# A nanobody against a Desulfobacterales cytoplasmic protein

Our target is a cytoplasmic protein from Desulfobacterales, or possibly one domain of it: MTANNDQDDIVIIPHNKLKPETLQALIEDFVGREGSDYGKVKFSFEEKMQQVRRKLRSGRAMITFDQKSQTCNIVSENDPRVKAALNPGK

Our starting binder is a nanobody of 124 residues: QVQLQESGGGLVQAGGSLKLSCTASGLTSHNNIMGWFRQIARKKREFVASIFSLIGFTNYLDSVKGRFIISRDDAKNTLYLQMNSLKPEDTAVYYCAATRPGTGFNDADQVDYWGQGTQVTVSS

Let's begin with the site, which has helices on one side and strands on the other. The target's helices supply T22, L26, D29, F30 and R33. Its strands supply V11, I13, F65 and the stretch from Q70 to N73, which follows a loop running from Q67 to S69.

In the starting nanobody, CDR2 covers target F65 and its neighbors, CDR1 reaches target L26 and F65, and CDR3 lies along target Q70 to C72. Numbering is sequential along each chain and follows no antibody scheme.

Every structure and binding effect here comes from calculation, not from measurement. Each trial makes a pair of swaps in the binder and is compared with the reference, the best design up to that point.

## Around the target's F65

The first trial is F57N/G104T, and predicted affinity falls. In the reference, binder F57 spreads its ring over target F65, Q67 and Q70, while binder G104 just grazes target S69 to T71. Asparagine offers much less nonpolar surface, and threonine adds a branch close to the target's strand. Either could matter, but the variant has no reliable bound structure in which to check. We keep the starting design.

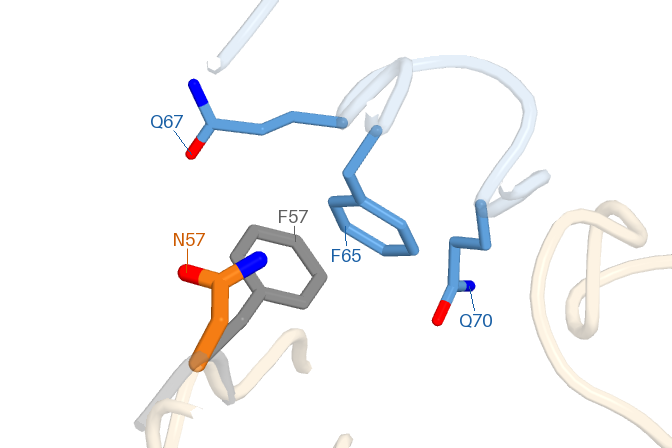
F57N, laid onto the earlier design's pose beside target F65, Q67 and Q70, with the old side chain gray, the new one orange and target residues blue, as in all the close-ups. Throughout, dashed lines are the polar contacts of just the one model drawn; a bond that most other predictions lack is treated as absent in the text.

Next comes I55F/G102K, which is disfavored by the calculation. Binder I55 rests against target I13 and F65, and binder G102 lies lightly against target R33, T71 and C72. The variant cannot be placed with confidence. Phenylalanine may be the wrong shape for the isoleucine's space, or lysine may bring a positive charge too near the target's arginine.

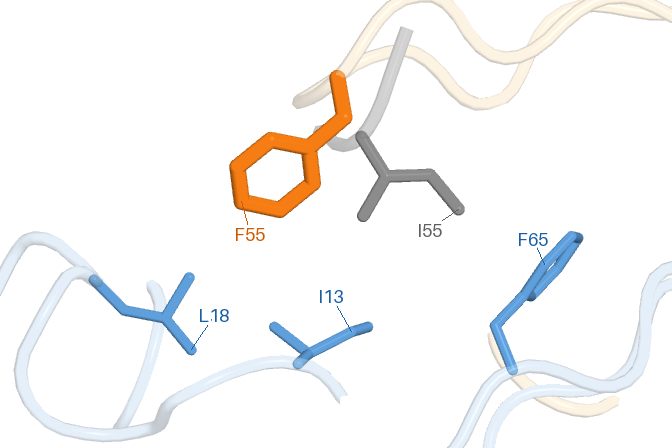
I55F on the earlier design's pose, with target I13, L18 and F65.

With I33Y/S50G, the modelled interaction gets weaker. Both binder residues meet target Q70 in the reference: I33 leans on it and on target F65, and S50 forms a hydrogen bond to it. Glycine has no hydroxyl to make that bond, and tyrosine needs more room than isoleucine. The new arrangement is too uncertain to show which matters more.

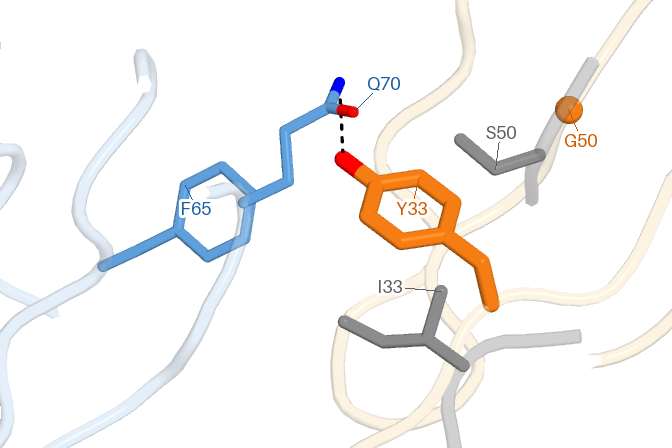
I33Y/S50G with target F65 and Q70.

The same tyrosine appears in I33Y/L54F, and this variant is expected to be a weaker binder. Binder L54 sits against target L18 and T22, so two aliphatic side chains already in contact become larger rings, and no dependable binding mode emerges. The tyrosine is a suspect because it is common to both setbacks, although it is never tried alone.

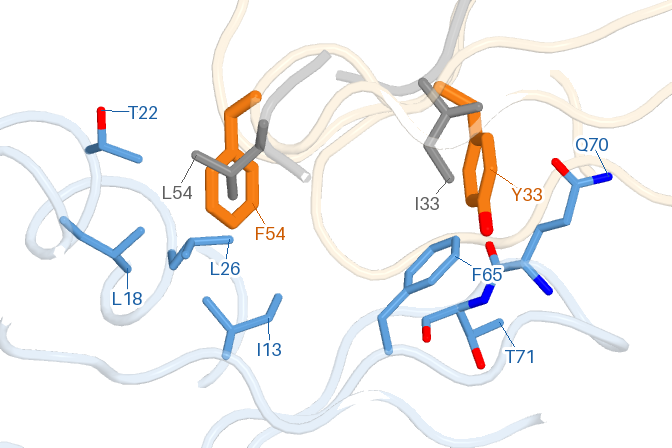
I33Y/L54F superimposed on the earlier pose, with target residues including L18, T22, F65 and Q70.

N31F/N59W is predicted to be deleterious. Binder N31 touches target L26, and binder N59 only brushes target Q70. A phenylalanine beside a leucine sounds reasonable, but a large ring needs space as well as a nonpolar neighbor. Crowding at either position is possible, though the variant's placement is too doubtful to tell. The starting design remains the reference.

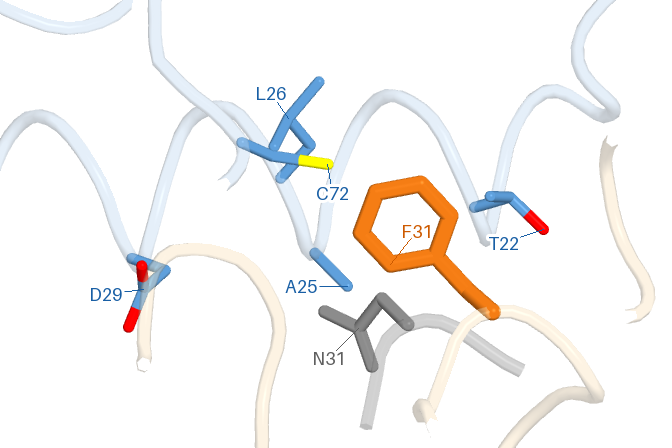
N31F with target T22, A25, L26, D29 and C72.

## CDR3 along the target's strand

Now take G102Q/N106F, for which predicted affinity falls. In the reference, binder N106 makes hydrogen bonds to target Q70 and to the backbone of target K68, and a phenylalanine side chain can make neither. Meanwhile, glutamine puts a polar group near target R33 and C72, where the glycine makes little contact. Losing those bonds is a plausible cost, but there is no trustworthy complex to confirm it.

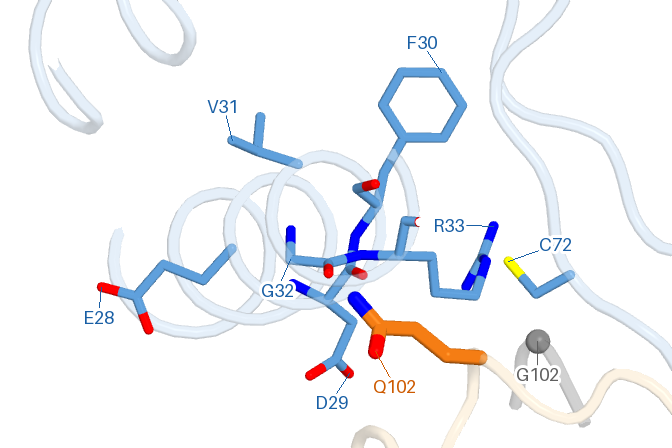
G102Q laid onto the earlier pose, with target residues including D29, F30, R33 and C72.

The calculation disfavors P101D/G102D. Binder P101 does two jobs: its ring lies against target L26 and C72, and its backbone forms a hydrogen bond with the backbone of that cysteine. With aspartates here and at the neighboring position, the binding mode becomes uncertain. Target R33 could offer a countercharge, but burying carboxylates beside a leucine, with target D29 nearby, is probably expensive.

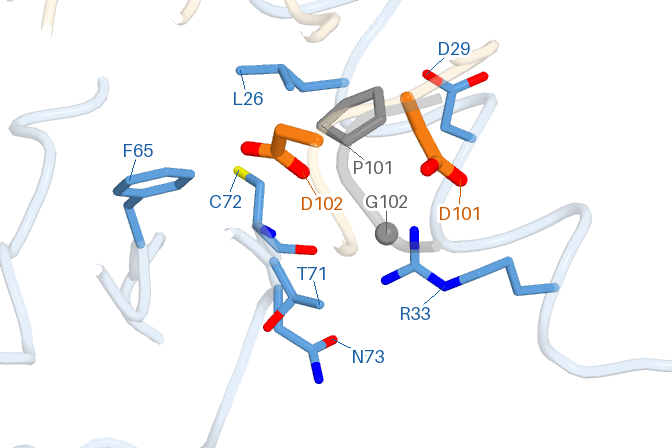
P101D/G102D on the earlier pose, with target residues including L26, D29, R33 and C72.

F57P/F105I gives a weaker modelled interaction. It removes the ring of binder F57 from target F65, Q67 and Q70, and the ring of binder F105 from target Q70. Both replacements are nonpolar but cover less area, and proline also constrains the backbone. Lost coverage is a reasonable guess, since the variant yields no convincing pose. None of the swaps so far is carried forward.

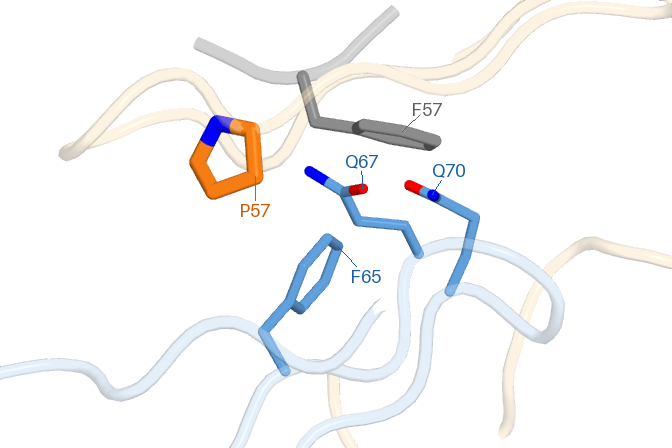
F57P with target F65, Q67 and Q70.

## The helical rim and the nonpolar patch

The next trial, H30D/T103S, is favored by the calculation. Binder H30 has no consistent contact with the target, whereas the new D30 forms a hydrogen bond to target T22. A carboxylate is a good acceptor for a threonine hydroxyl. At binder position 103, serine grazes target T71 just as threonine does. The new bond is the visible explanation, though the pair does not let us assign credit. Both swaps go into the new reference.

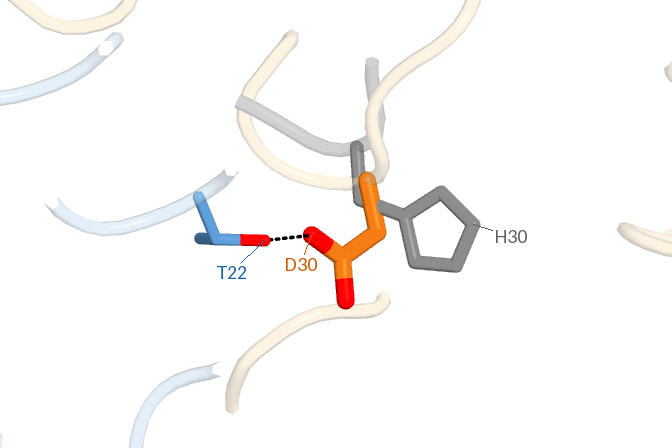
H30D with target T22.

For I55L/F57L, predicted affinity falls. These look like mild swaps, since both side chains stay hydrophobic, yet the variant has no well-defined position on the target. In the reference, binder I55 contacts target I13 and F65, and binder F57 adjoins it on the same phenylalanine. Moving the isoleucine's branch and removing the flat ring may spoil a fit that depends on shape. We set this pair aside.

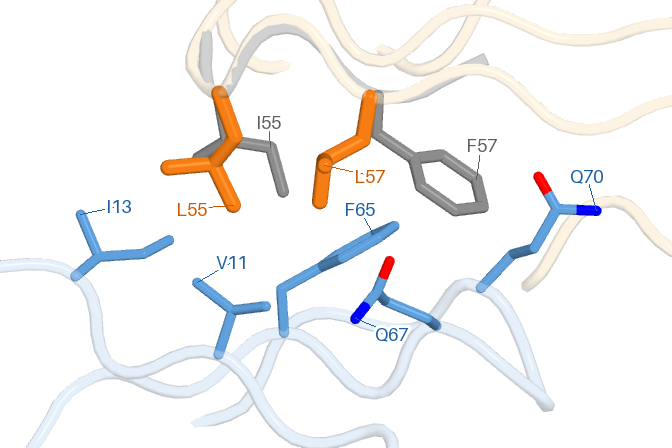
I55L/F57L with target V11, I13, F65, Q67 and Q70.

I33L/F52Y is predicted to be neutral. In the current reference, binder I33 contacts target F65, and leucine keeps that contact while also reaching target Q70. At binder position 52, tyrosine lies against target F65 as phenylalanine does, with no hydrogen bond to the target from its hydroxyl. Similar size and chemistry seem to be tolerated here. With nothing gained overall, the reference keeps I33 and F52.

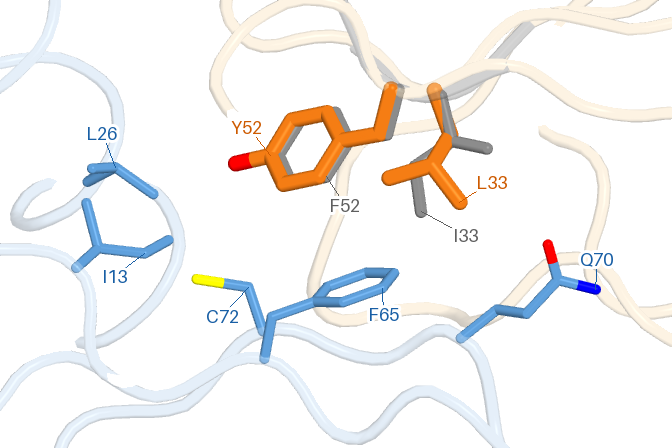
I33L/F52Y with target I13, L26, F65, Q70 and C72.

## CDR3 between helix and strand

With G102T/G104Y, the modelled interaction gets much weaker. In this reference, the backbone of binder G102 forms a hydrogen bond to target D29, and binder G104 skims target S69, Q70 and T71. The variant has no credible docked arrangement. Tyrosine may not fit so close to the strand, and the branched, polar threonine may be a poor match at 102.

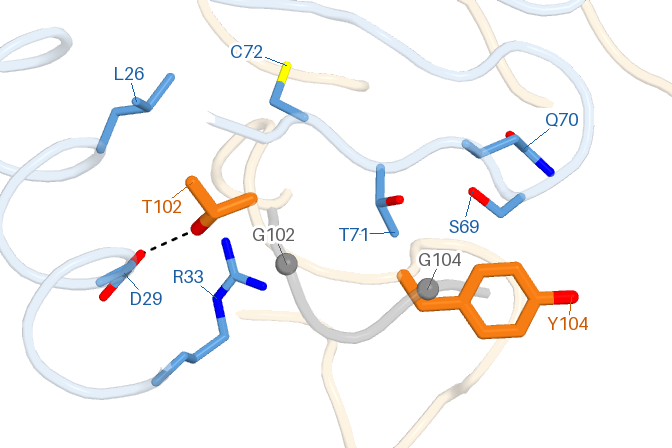
G102T/G104Y with target residues including D29, R33, S69, Q70 and T71.

I55V/G104L is expected to be a far weaker binder. Valine shortens the binder side chain that meets target I13 and F65, and leucine adds bulk beside target S69 to T71. Again, the bound structure is unreliable. Threonine, tyrosine and leucine at binder position 104 have each appeared in a disfavored pair, which suggests that the loop needs glycine's small size or flexibility there.

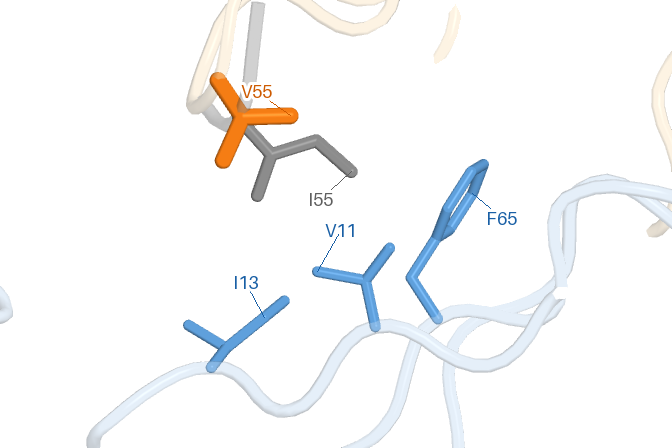
I55V superimposed on the earlier pose, with target V11, I13 and F65.

Then we have N59I/G102P, which the calculation strongly disfavors. Isoleucine removes the amide of binder N59 from the edge of target Q70. Proline has no backbone NH, so it cannot donate a hydrogen bond to target D29 as glycine can, and it restricts the loop's shape. These are only possible causes, because the variant settles into no clear pose. The reference is unchanged.

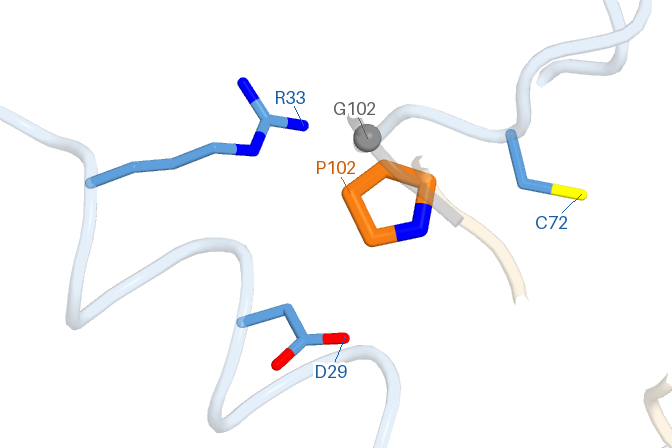
G102P with target D29, R33 and C72.

Next is P101L/G102L, and predicted affinity rises sharply. Binder L101 preserves the proline's contacts with target L26 and C72, including the backbone hydrogen bond. Binder L102 gives up the glycine's bond to target D29, but nestles among target L26, D29, F30, R33, C72 and N73.

The rest of the interface adjusts. Binder D30 now contacts target K19 and bonds to its backbone, and binder N31 takes up contact with target T22 as binder L54 loses it. Binder N106 loses its hydrogen bonds to target K68 and Q70.

Why might leucine suit position 102, when lysine, glutamine, aspartate, threonine and proline all appear in disfavored pairs? It seems to combine the reach and the nonpolar surface needed to fill the space between helix and strand. It may also depend on its new neighbor at 101. Both leucines are carried forward.

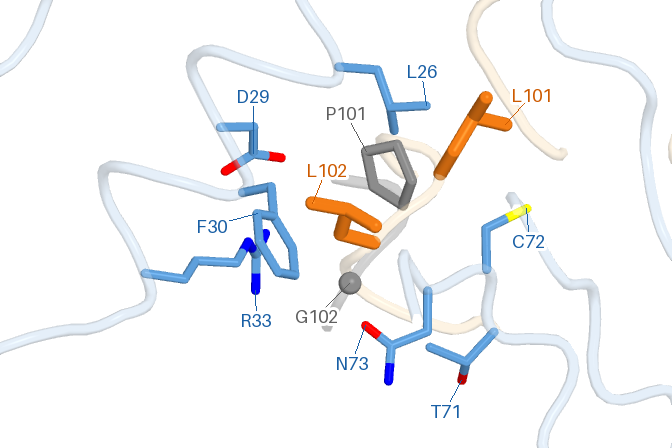
P101L/G102L with target L26, D29, F30, R33, T71, C72 and N73.

## The borders of the interface

D30S/R100L is predicted to be strongly deleterious. Binder D30 lies against target K19 and T22 and forms hydrogen bonds with both, while serine holds no lasting contact. Binder R100 makes a salt bridge with target D29, despite the like charge of target R33 nearby, and leucine hardly reaches that aspartate.

Binder I33 gains contact with target Q70, but binder F105 loses its backbone pairing with that residue, and binder L102 slips away from target C72. Removing two polar anchors together seems to loosen the wider interface, so we retain D30 and R100.

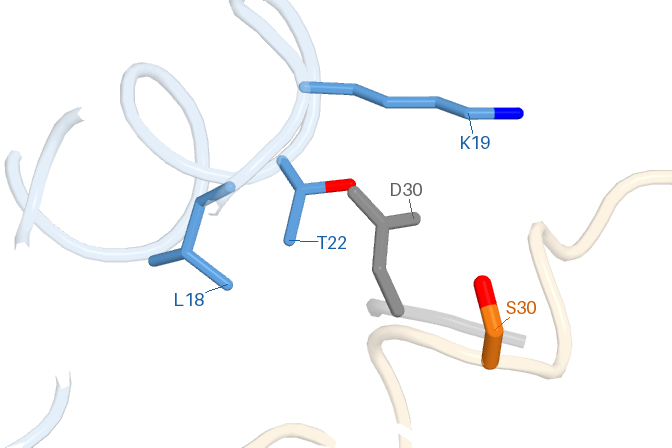
D30S with target L18, K19 and T22.

With S50T/T99S, the modelled interaction gets stronger. Binder T50 keeps the serine's hydrogen bond to target Q70 and, with an extra methyl group, also presses against it. Binder N59 and the backbone of binder F105 gain hydrogen bonds to the same glutamine, although F105 no longer packs against it. Binder position 99 has no stable target contact before or after, so any effect there is probably indirect. A better fit around target Q70 is the likely explanation, and this pair becomes part of the reference.

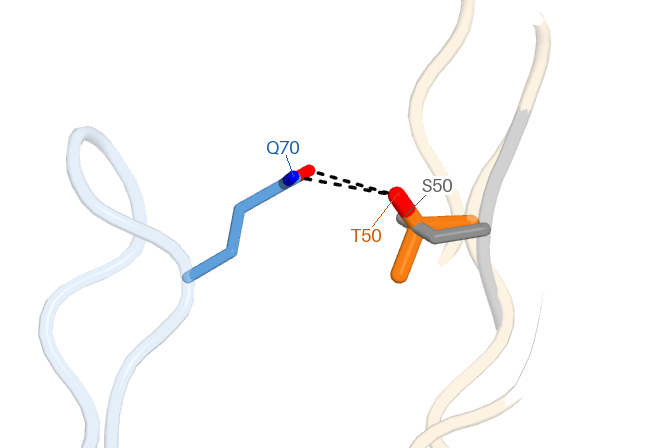
S50T with target Q70.

For F52M/S103W, predicted affinity falls steeply. By now, binder F52 sits against target I13, F65 and C72, and binder S103 forms a hydrogen bond to target R33. Methionine exchanges a rigid ring for a flexible chain, and tryptophan replaces a small hydroxyl-bearing side chain with a very large one. Either could upset the fit, and the variant's pose is too uncertain to separate them. Neither swap is kept.

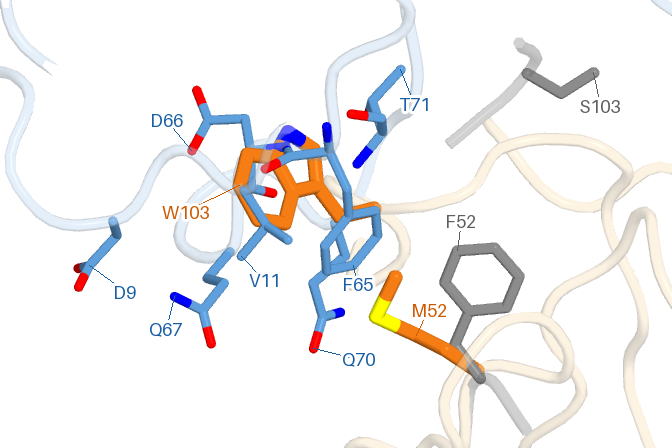
F52M/S103W laid onto the earlier pose, with target residues including V11, F65, Q67, Q70 and T71.

## What this target wants

The best design overall carries H30D/S50T/T99S/P101L/G102L/T103S. It is expected to be a far stronger binder than the start, and its interface is modelled with confidence.

Its sequence is: QVQLQESGGGLVQAGGSLKLSCTASGLTSDNNIMGWFRQIARKKREFVATIFSLIGFTNYLDSVKGRFIISRDDAKNTLYLQMNSLKPEDTAVYYCAASRLLSGFNDADQVDYWGQGTQVTVSS

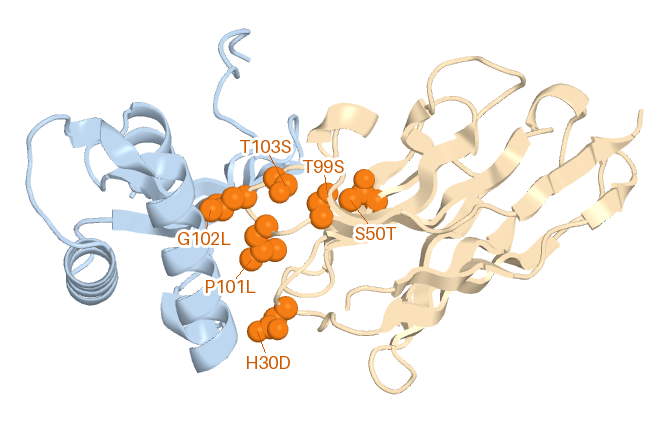
The whole final complex, with the target pale blue, the binder pale orange and the side chains that differ from the start as orange spheres.

Because the swaps come in pairs, what we learn about any single position is an inference. With that in mind, the predictions favor two nonpolar contact areas. In CDR3, leucines at binder positions 101 and 102 cover target L26, F30 and C72. Around target V11, I13 and F65, the binder does best with an aliphatic residue at 33, aromatic rings at 52 and 57, and isoleucine at 55.

Around those areas, the predictions favor well-placed polar groups. Binder D30 meets target K19 and T22, binder R100 pairs with target D29, and binder S103 bonds to target R33. Target Q70 takes hydrogen bonds from binder T50 and N59, while the binder backbone at 101 and 105 pairs with target C72 and Q70.

What the predictions suggest avoiding is a side chain in place of binder G104, charged or polar residues at 101 and 102, loss of the rings at 52 and 57, and removal of D30 and R100 together. Large aromatics introduced at binder positions 31, 33, 54, 55, 59, 103 and 106 appear only in disfavored pairs. Added bulk is favored where the target seems to have room for it, most visibly between its helix and its strand.